# Designing a minibinder against leucine-rich repeat-containing protein 57

The target is leucine-rich repeat-containing protein 57 from Xenopus laevis.

Target sequence: MGNSALKAHIETAQKTGVFQLTDKGLTEFPEDLQRLSGNLRTIDLSSNKIEVVPPMMGKFSLLKSLSLNNNRISRLPDELCKLKKLETLHLNGNQISQLPADFVQLLALKTLNLSGNRLKTLPAQLFKLRNLDVVDLSKNRIQAIPDEVSGLQAIELNLNQNQISQISVNISHCPRLKVLRLEENCLELSMLPPSILSDSQISLLAVEGNLFEIKKLRDLEGYDKYMEKFTATRKKFA

Starting binder sequence: GEIEMRIGDYDVYYDEDTGEVTVRNEDGQRRVLTAEQAKQFLYGMRLNVTRRDQATYERVLKQLEAQ

All structures and binding outcomes here are computed predictions, not measurements.

1. The first round makes two replacements in the binder's loops, D9Q and L47H. D9 forms a salt bridge with target K64, and L47 rests against target H90. The variant ranks far worse and is discarded. It has no reliable pose, perhaps because it loses a charge pair, a nonpolar contact, or both.

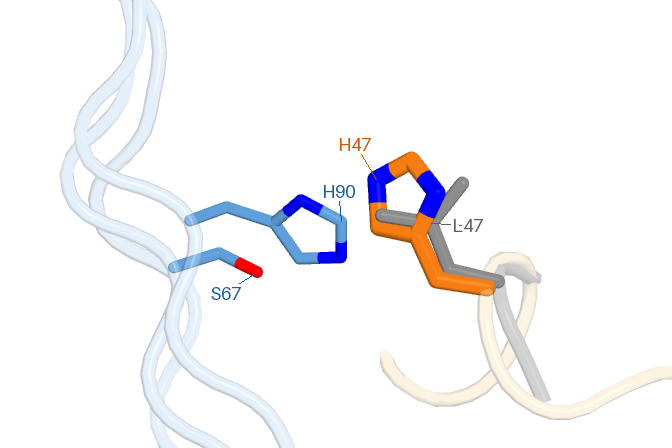
L47H is shown with target S67 and H90, with the old side chain gray, the new one orange and target residues blue. These views use one predicted model apiece and draw its polar contacts as dashes; the discussion ignores those that don't recur across predictions.

2. Q40N and G44R alter the binder's first helix. Q40 touches target H9 and hydrogen-bonds to T12, while G44 grazes target V18, Q20, T42 and D44. Predicted binding is reduced, so the starting design remains the parent. The binder's placement becomes uncertain: asparagine may be too short, or arginine too bulky for the space glycine leaves.

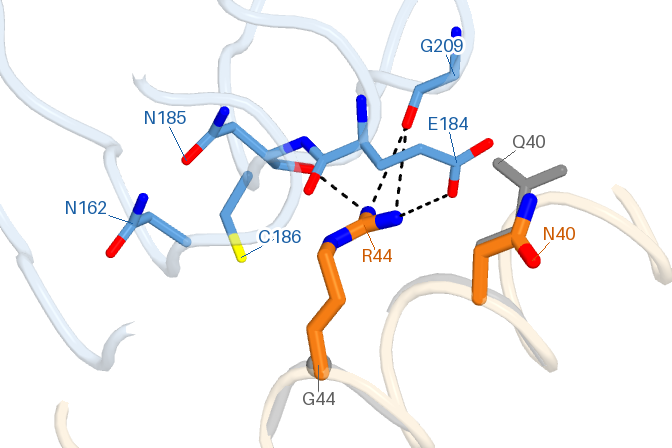
G44R and Q40N are shown with target N162, E184 and N185, with the parent overlaid on the new pose.

3. R46P replaces a first-helix arginine that pairs with target D44 and hydrogen-bonds to target S46. The design ranks far worse, and R46 stays. No dependable pose emerges. Proline can make neither interaction and probably also distorts the helix.

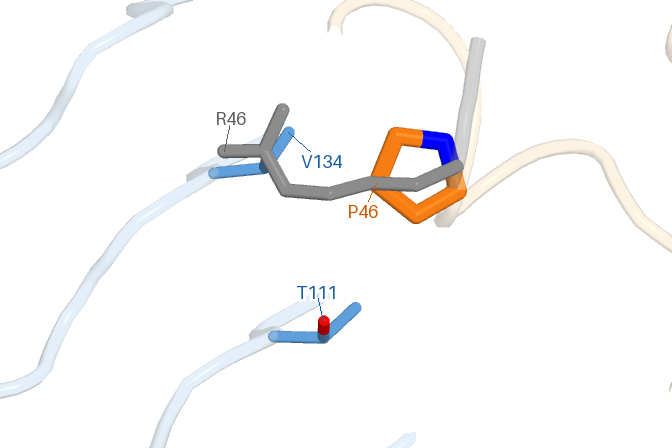
R46P is shown with target T111 and V134, with the parent overlaid.

4. Y13R, in the second strand, and D53E, in the second helix, change residues with no lasting target contact. The pair ranks slightly better and is carried forward. Neither new residue engages the target steadily, so contacts do not explain the gain.

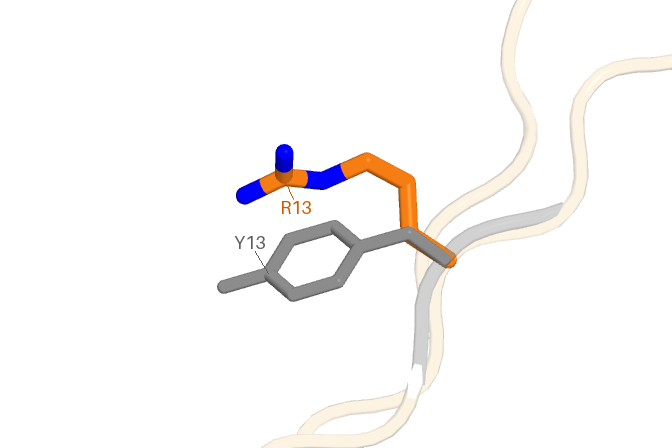
Y13R is shown in close-up.

5. D9Q is now paired with Q40T. D9 bridges to target K64 but lies near the like-charged target E87; Q40 meets target H9 and T12. Predicted binding is greatly reduced, and the parent stands. The binder cannot be placed reliably. Losing the charge or glutamine's reach could each be responsible.

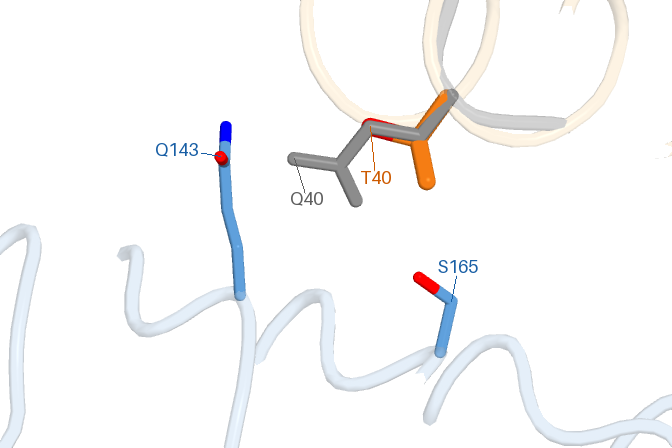
Q40T is shown with target Q143 and S165, with the parent overlaid.

6. D9W and R31W replace the partner of target K64 and a fourth-strand arginine that lies against target K15, hydrogen-bonding to its backbone. This variant ranks worse and is dropped. W31 keeps both interactions, while W9 touches target R41 and K64 without a salt bridge, and binder L33 loses contact with target K15. The added bulk may be a poor substitute for the charge pair.

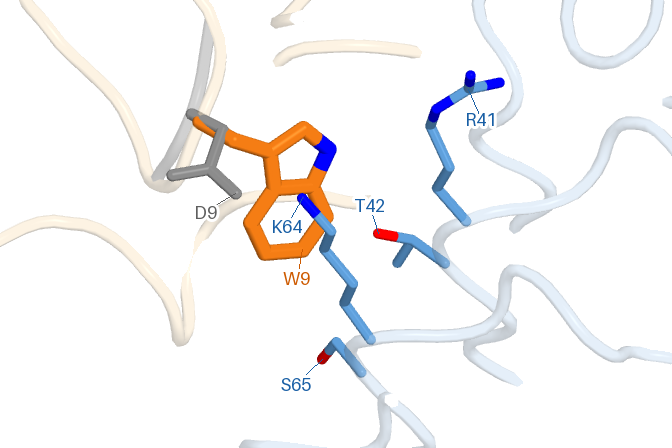
D9W is shown with target R41, T42, K64 and S65.

7. E2L and Q29E change two strand residues: E2 has no stable target contact, and Q29 only brushes target R41. Predicted binding is essentially unchanged, and the parent is retained. Neither new residue holds a contact. Binder D9 gains packing against target K64 while binder E26 loses a salt bridge to target R41, shifts that may cancel.

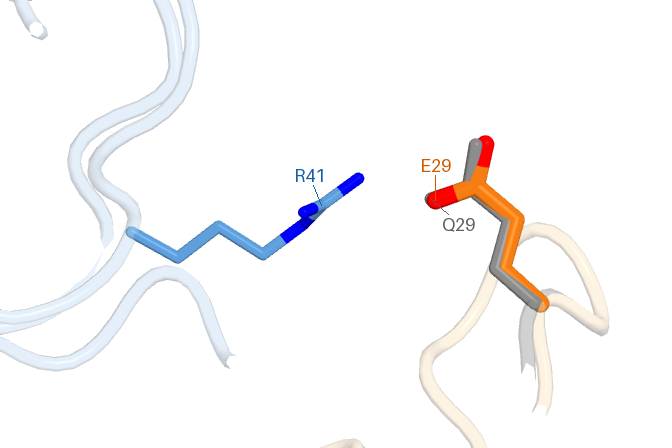
Q29E is shown with target R41.

8. This round combines L33Y, Q37S and L47Q. L33 lies against target K15 and T16, Q37 touches target T12 and hydrogen-bonds to K15, and L47 meets target H90. The combination ranks far worse and is set aside. Its pose is uncertain; crowding by tyrosine, serine's short reach and lost nonpolar packing are all plausible causes.

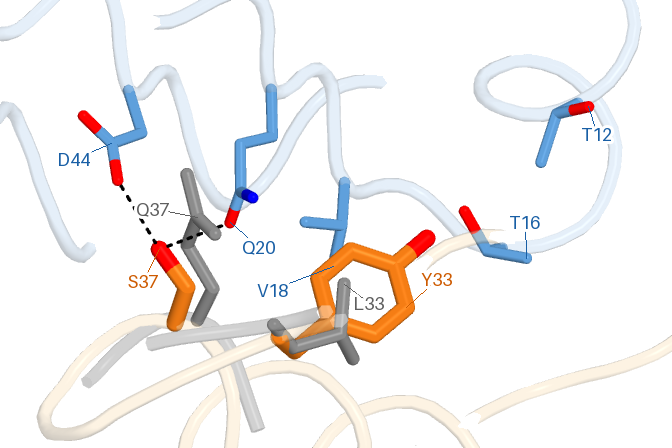
L33Y and Q37S are shown with target T12, T16 and V18, with the parent overlaid.

9. Y43K replaces a helix residue resting on target Q20 and T22, and N48F a loop residue that skims target S65 and T88. Predicted binding is reduced, and neither is kept. The binder adopts a different pose, with F48 against target N140, Q161, N162 and Q163 and K43 lacking a steady partner. The new ring may favor a competing site.

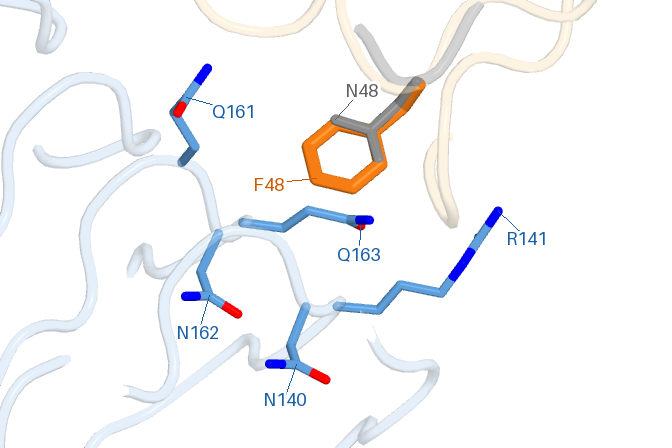
N48F is shown with target N140, Q161, N162 and Q163, with the parent overlaid.

10. Q37T and R46Y alter the first helix, where Q37 contacts target T12 and K15, and R46 contacts target D44 and S46. The result ranks far worse than the parent, which stays. No clear pose is found. Tyrosine cannot supply arginine's charge, and threonine may be too short for glutamine's hydrogen bond.

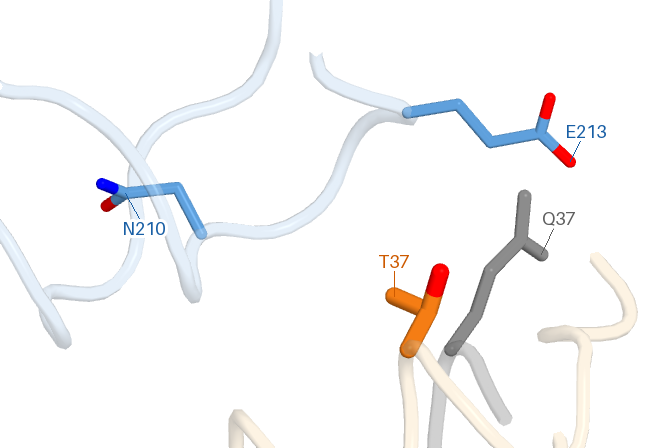
Q37T is shown with target N210 and E213, with the parent overlaid.

11. D27E lengthens a loop residue paired with target R41, and L33W enlarges one touching target K15 and T16. Predicted binding is sharply reduced, and both are rejected. The placement is unreliable. Because glutamate preserves the charge, crowding by tryptophan seems the likelier cause, though neither is tested alone.

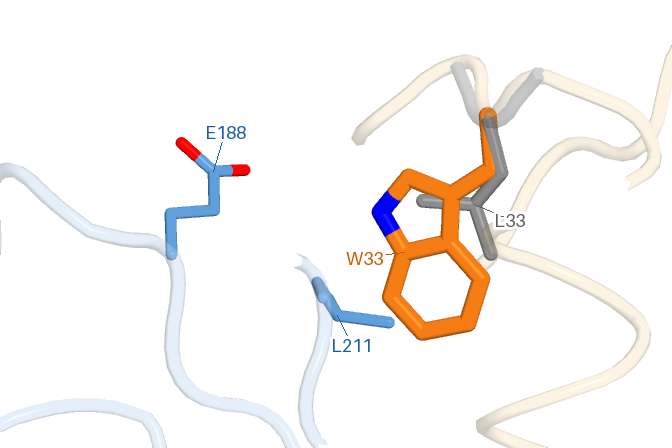
L33W is shown with target E188 and L211, with the parent overlaid.

12. V32T, L47F and T50S come together. The V32 backbone hydrogen-bonds to target K15, L47 touches target H90, and T50 has no regular partner. The design ranks better and becomes the parent. T32 keeps the backbone bond, S50 stays free, and F47 covers target S67 as well as H90. The ring's broader packing is a plausible reason, but its effect is not isolated.

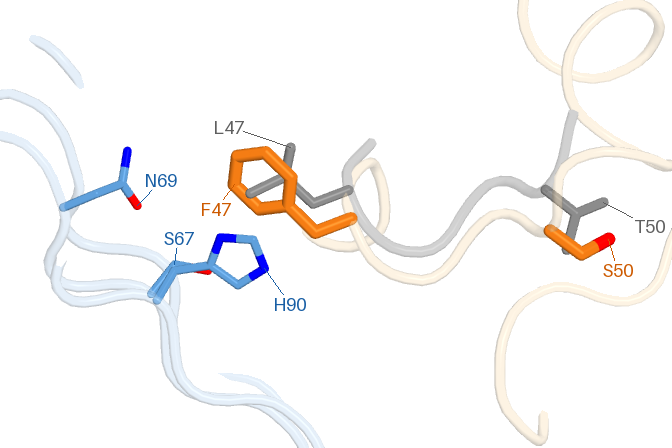
L47F and T50S are shown with target S67, N69 and H90.

13. Q37W and Q40N replace the glutamines that hydrogen-bond to target K15 and T12, respectively. Predicted binding is much reduced, so both glutamines remain. The variant has no trustworthy pose, suggesting that this target helix suits long, flexible polar partners.

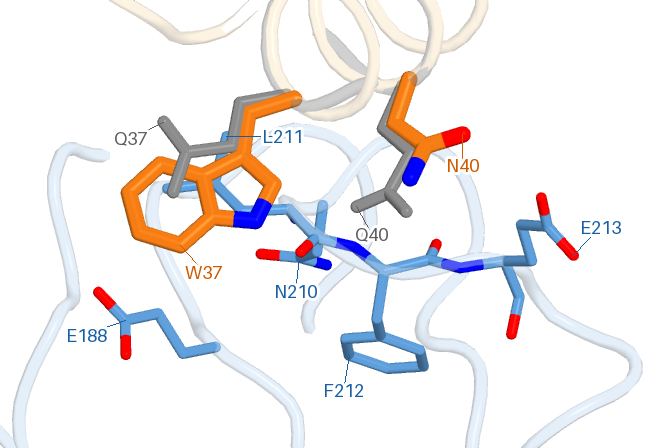
Q37W and Q40N are shown with target E188, L211 and F212, with the parent overlaid.

14. E4K changes a first-strand residue without steady target contact, and R31A shortens one lying against target K15. Predicted binding is improved, and both pass into the parent. K4 makes no lasting contact, while A31 still touches target K15. Removing a positive charge beside that lysine may help, although E4K could also contribute.

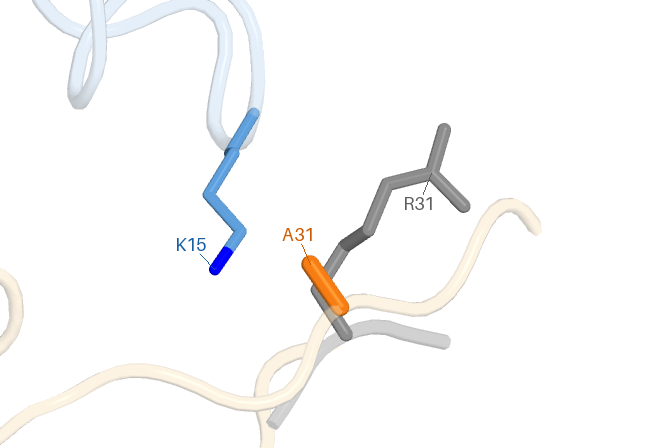
R31A is shown with target K15.

15. The replacements are T32V, Y43K and F47Y. T32 bonds through its backbone to target K15, Y43 meets target Q20 and T22, and F47 meets target S67 and H90. The variant ranks about the same and is not adopted. V32 keeps the bond, and Y47 adds a hydrogen bond to target N69, but K43 retains only target Q20 and binder A31 leaves target K15. Gains and losses may balance.

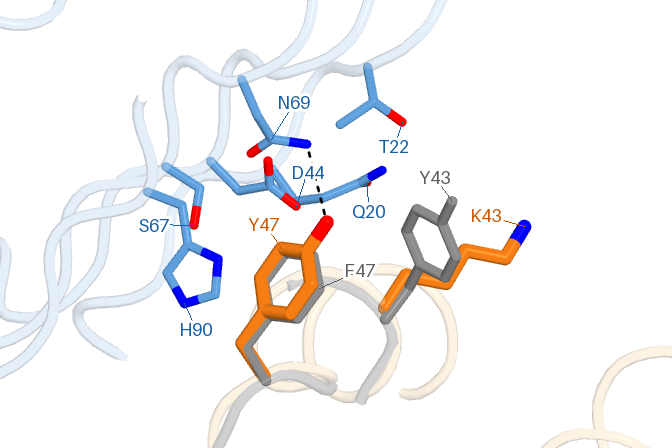
F47Y and Y43K are shown with target Q20, T22, S67, N69 and H90.

16. T32Y alone changes the strand residue whose backbone bonds to target K15. It ranks worse, and T32 stays. The bond survives, and binder D9 and Q37 gain packing against target K64 and K15, respectively, so contacts do not explain the decline. Beta-branched threonine and valine may support this strand better.

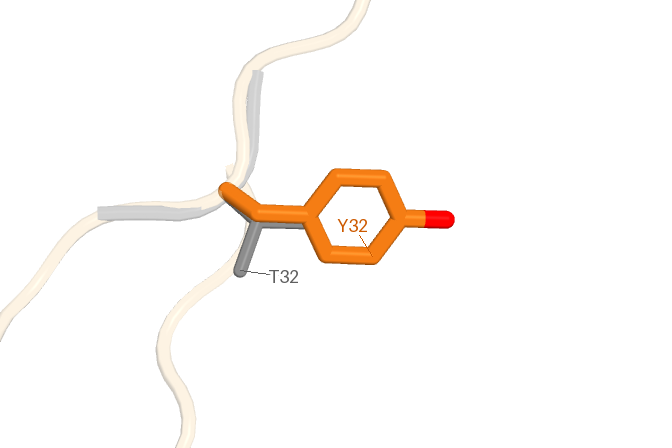
T32Y is shown in close-up.

17. D27W replaces the acid paired with target R41, and F41S a helix residue seated on target T16 and V18. Predicted binding is greatly reduced, and the parent holds. W27 touches target R41 without a salt bridge, S41 scarcely reaches the target, and binder T32 and Q37 lose their hydrogen bonds to target K15. These losses probably outweigh a new bond from binder Q40 to target H9.

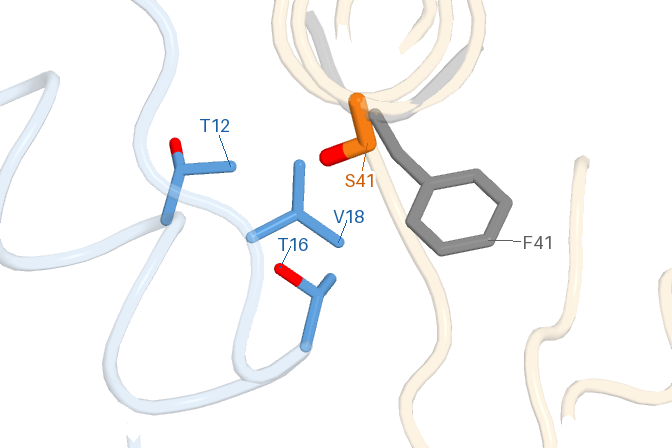
F41S is shown with target T12, T16 and V18.

18. D9E lengthens the acid that pairs with target K64 near target E87. It ranks slightly better and is kept. E9 lies against both target R41 and K64, forming a salt bridge with each, and the close approach to target E87 disappears. The extra methylene probably positions the charge more favorably.

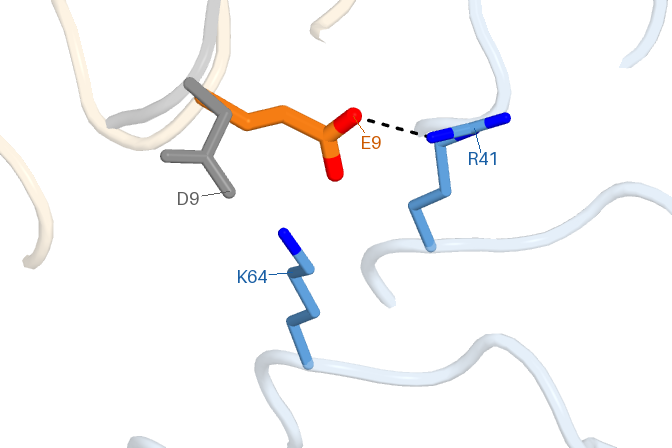
D9E is shown with target R41 and K64.

19. E9D shortens the partner of target R41 and K64, while F47Y adds a hydroxyl to the ring on target S67 and H90. Predicted binding is about unchanged, and the parent is retained. D9 bridges only to target K64, binder E26 pairs with target R41, and Y47 hydrogen-bonds to target N69. The new interactions may offset the lost one.

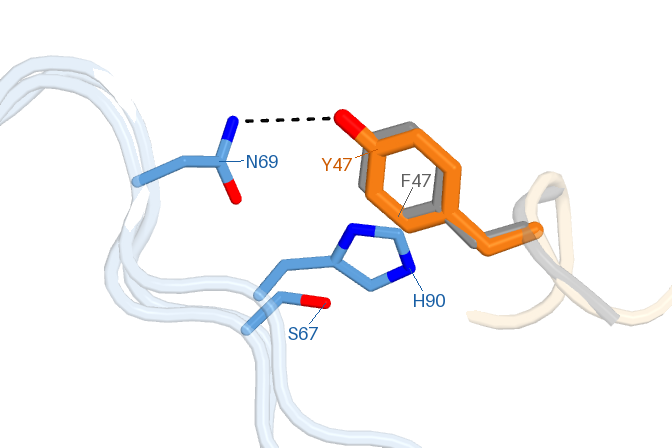
F47Y is shown with target S67, N69 and H90.

The best design comes from round 18 and ranks far better than the start, with a confidently predicted interface. It carries E4K, D9E, Y13R, R31A, V32T, L47F, T50S and D53E.

Final binder sequence: GEIKMRIGEYDVRYDEDTGEVTVRNEDGQRATLTAEQAKQFLYGMRFNVSRREQATYERVLKQLEAQ

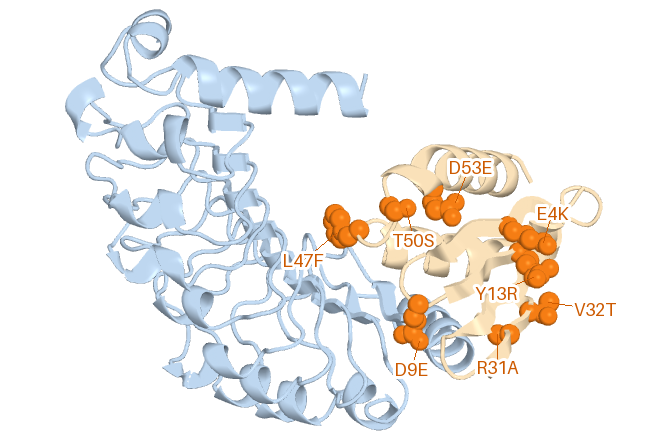
The final complex is shown with the target pale blue, the binder pale orange and side chains that differ from the start as orange spheres.

Against this target, the predictions favor acidic binder loops facing target R41 and K64, supplied by E9, E26 and D27. Along target K15 and T16, they favor a compact binder strand: alanine suffices at 31, threonine or valine suits 32, and leucine suits 33. Binder Y10, F41 and M45 provide aromatic and nonpolar cover around target V18, although Y10 and M45 are never varied.

The binder's first helix fares best with glutamines at 37 and 40 for target K15 and T12, and arginine at 46 for target D44 and S46. Just beyond it, phenylalanine or tyrosine at 47 fits target S67 and H90.

The clearest things to avoid in the binder are proline at 46 and tyrosine at 32, each tested alone. Combined replacements also argue, less directly, against neutralizing 9 or 27, enlarging 33, 44 or 48, shrinking 41, replacing Q37 or Q40, or placing histidine or glutamine at 47.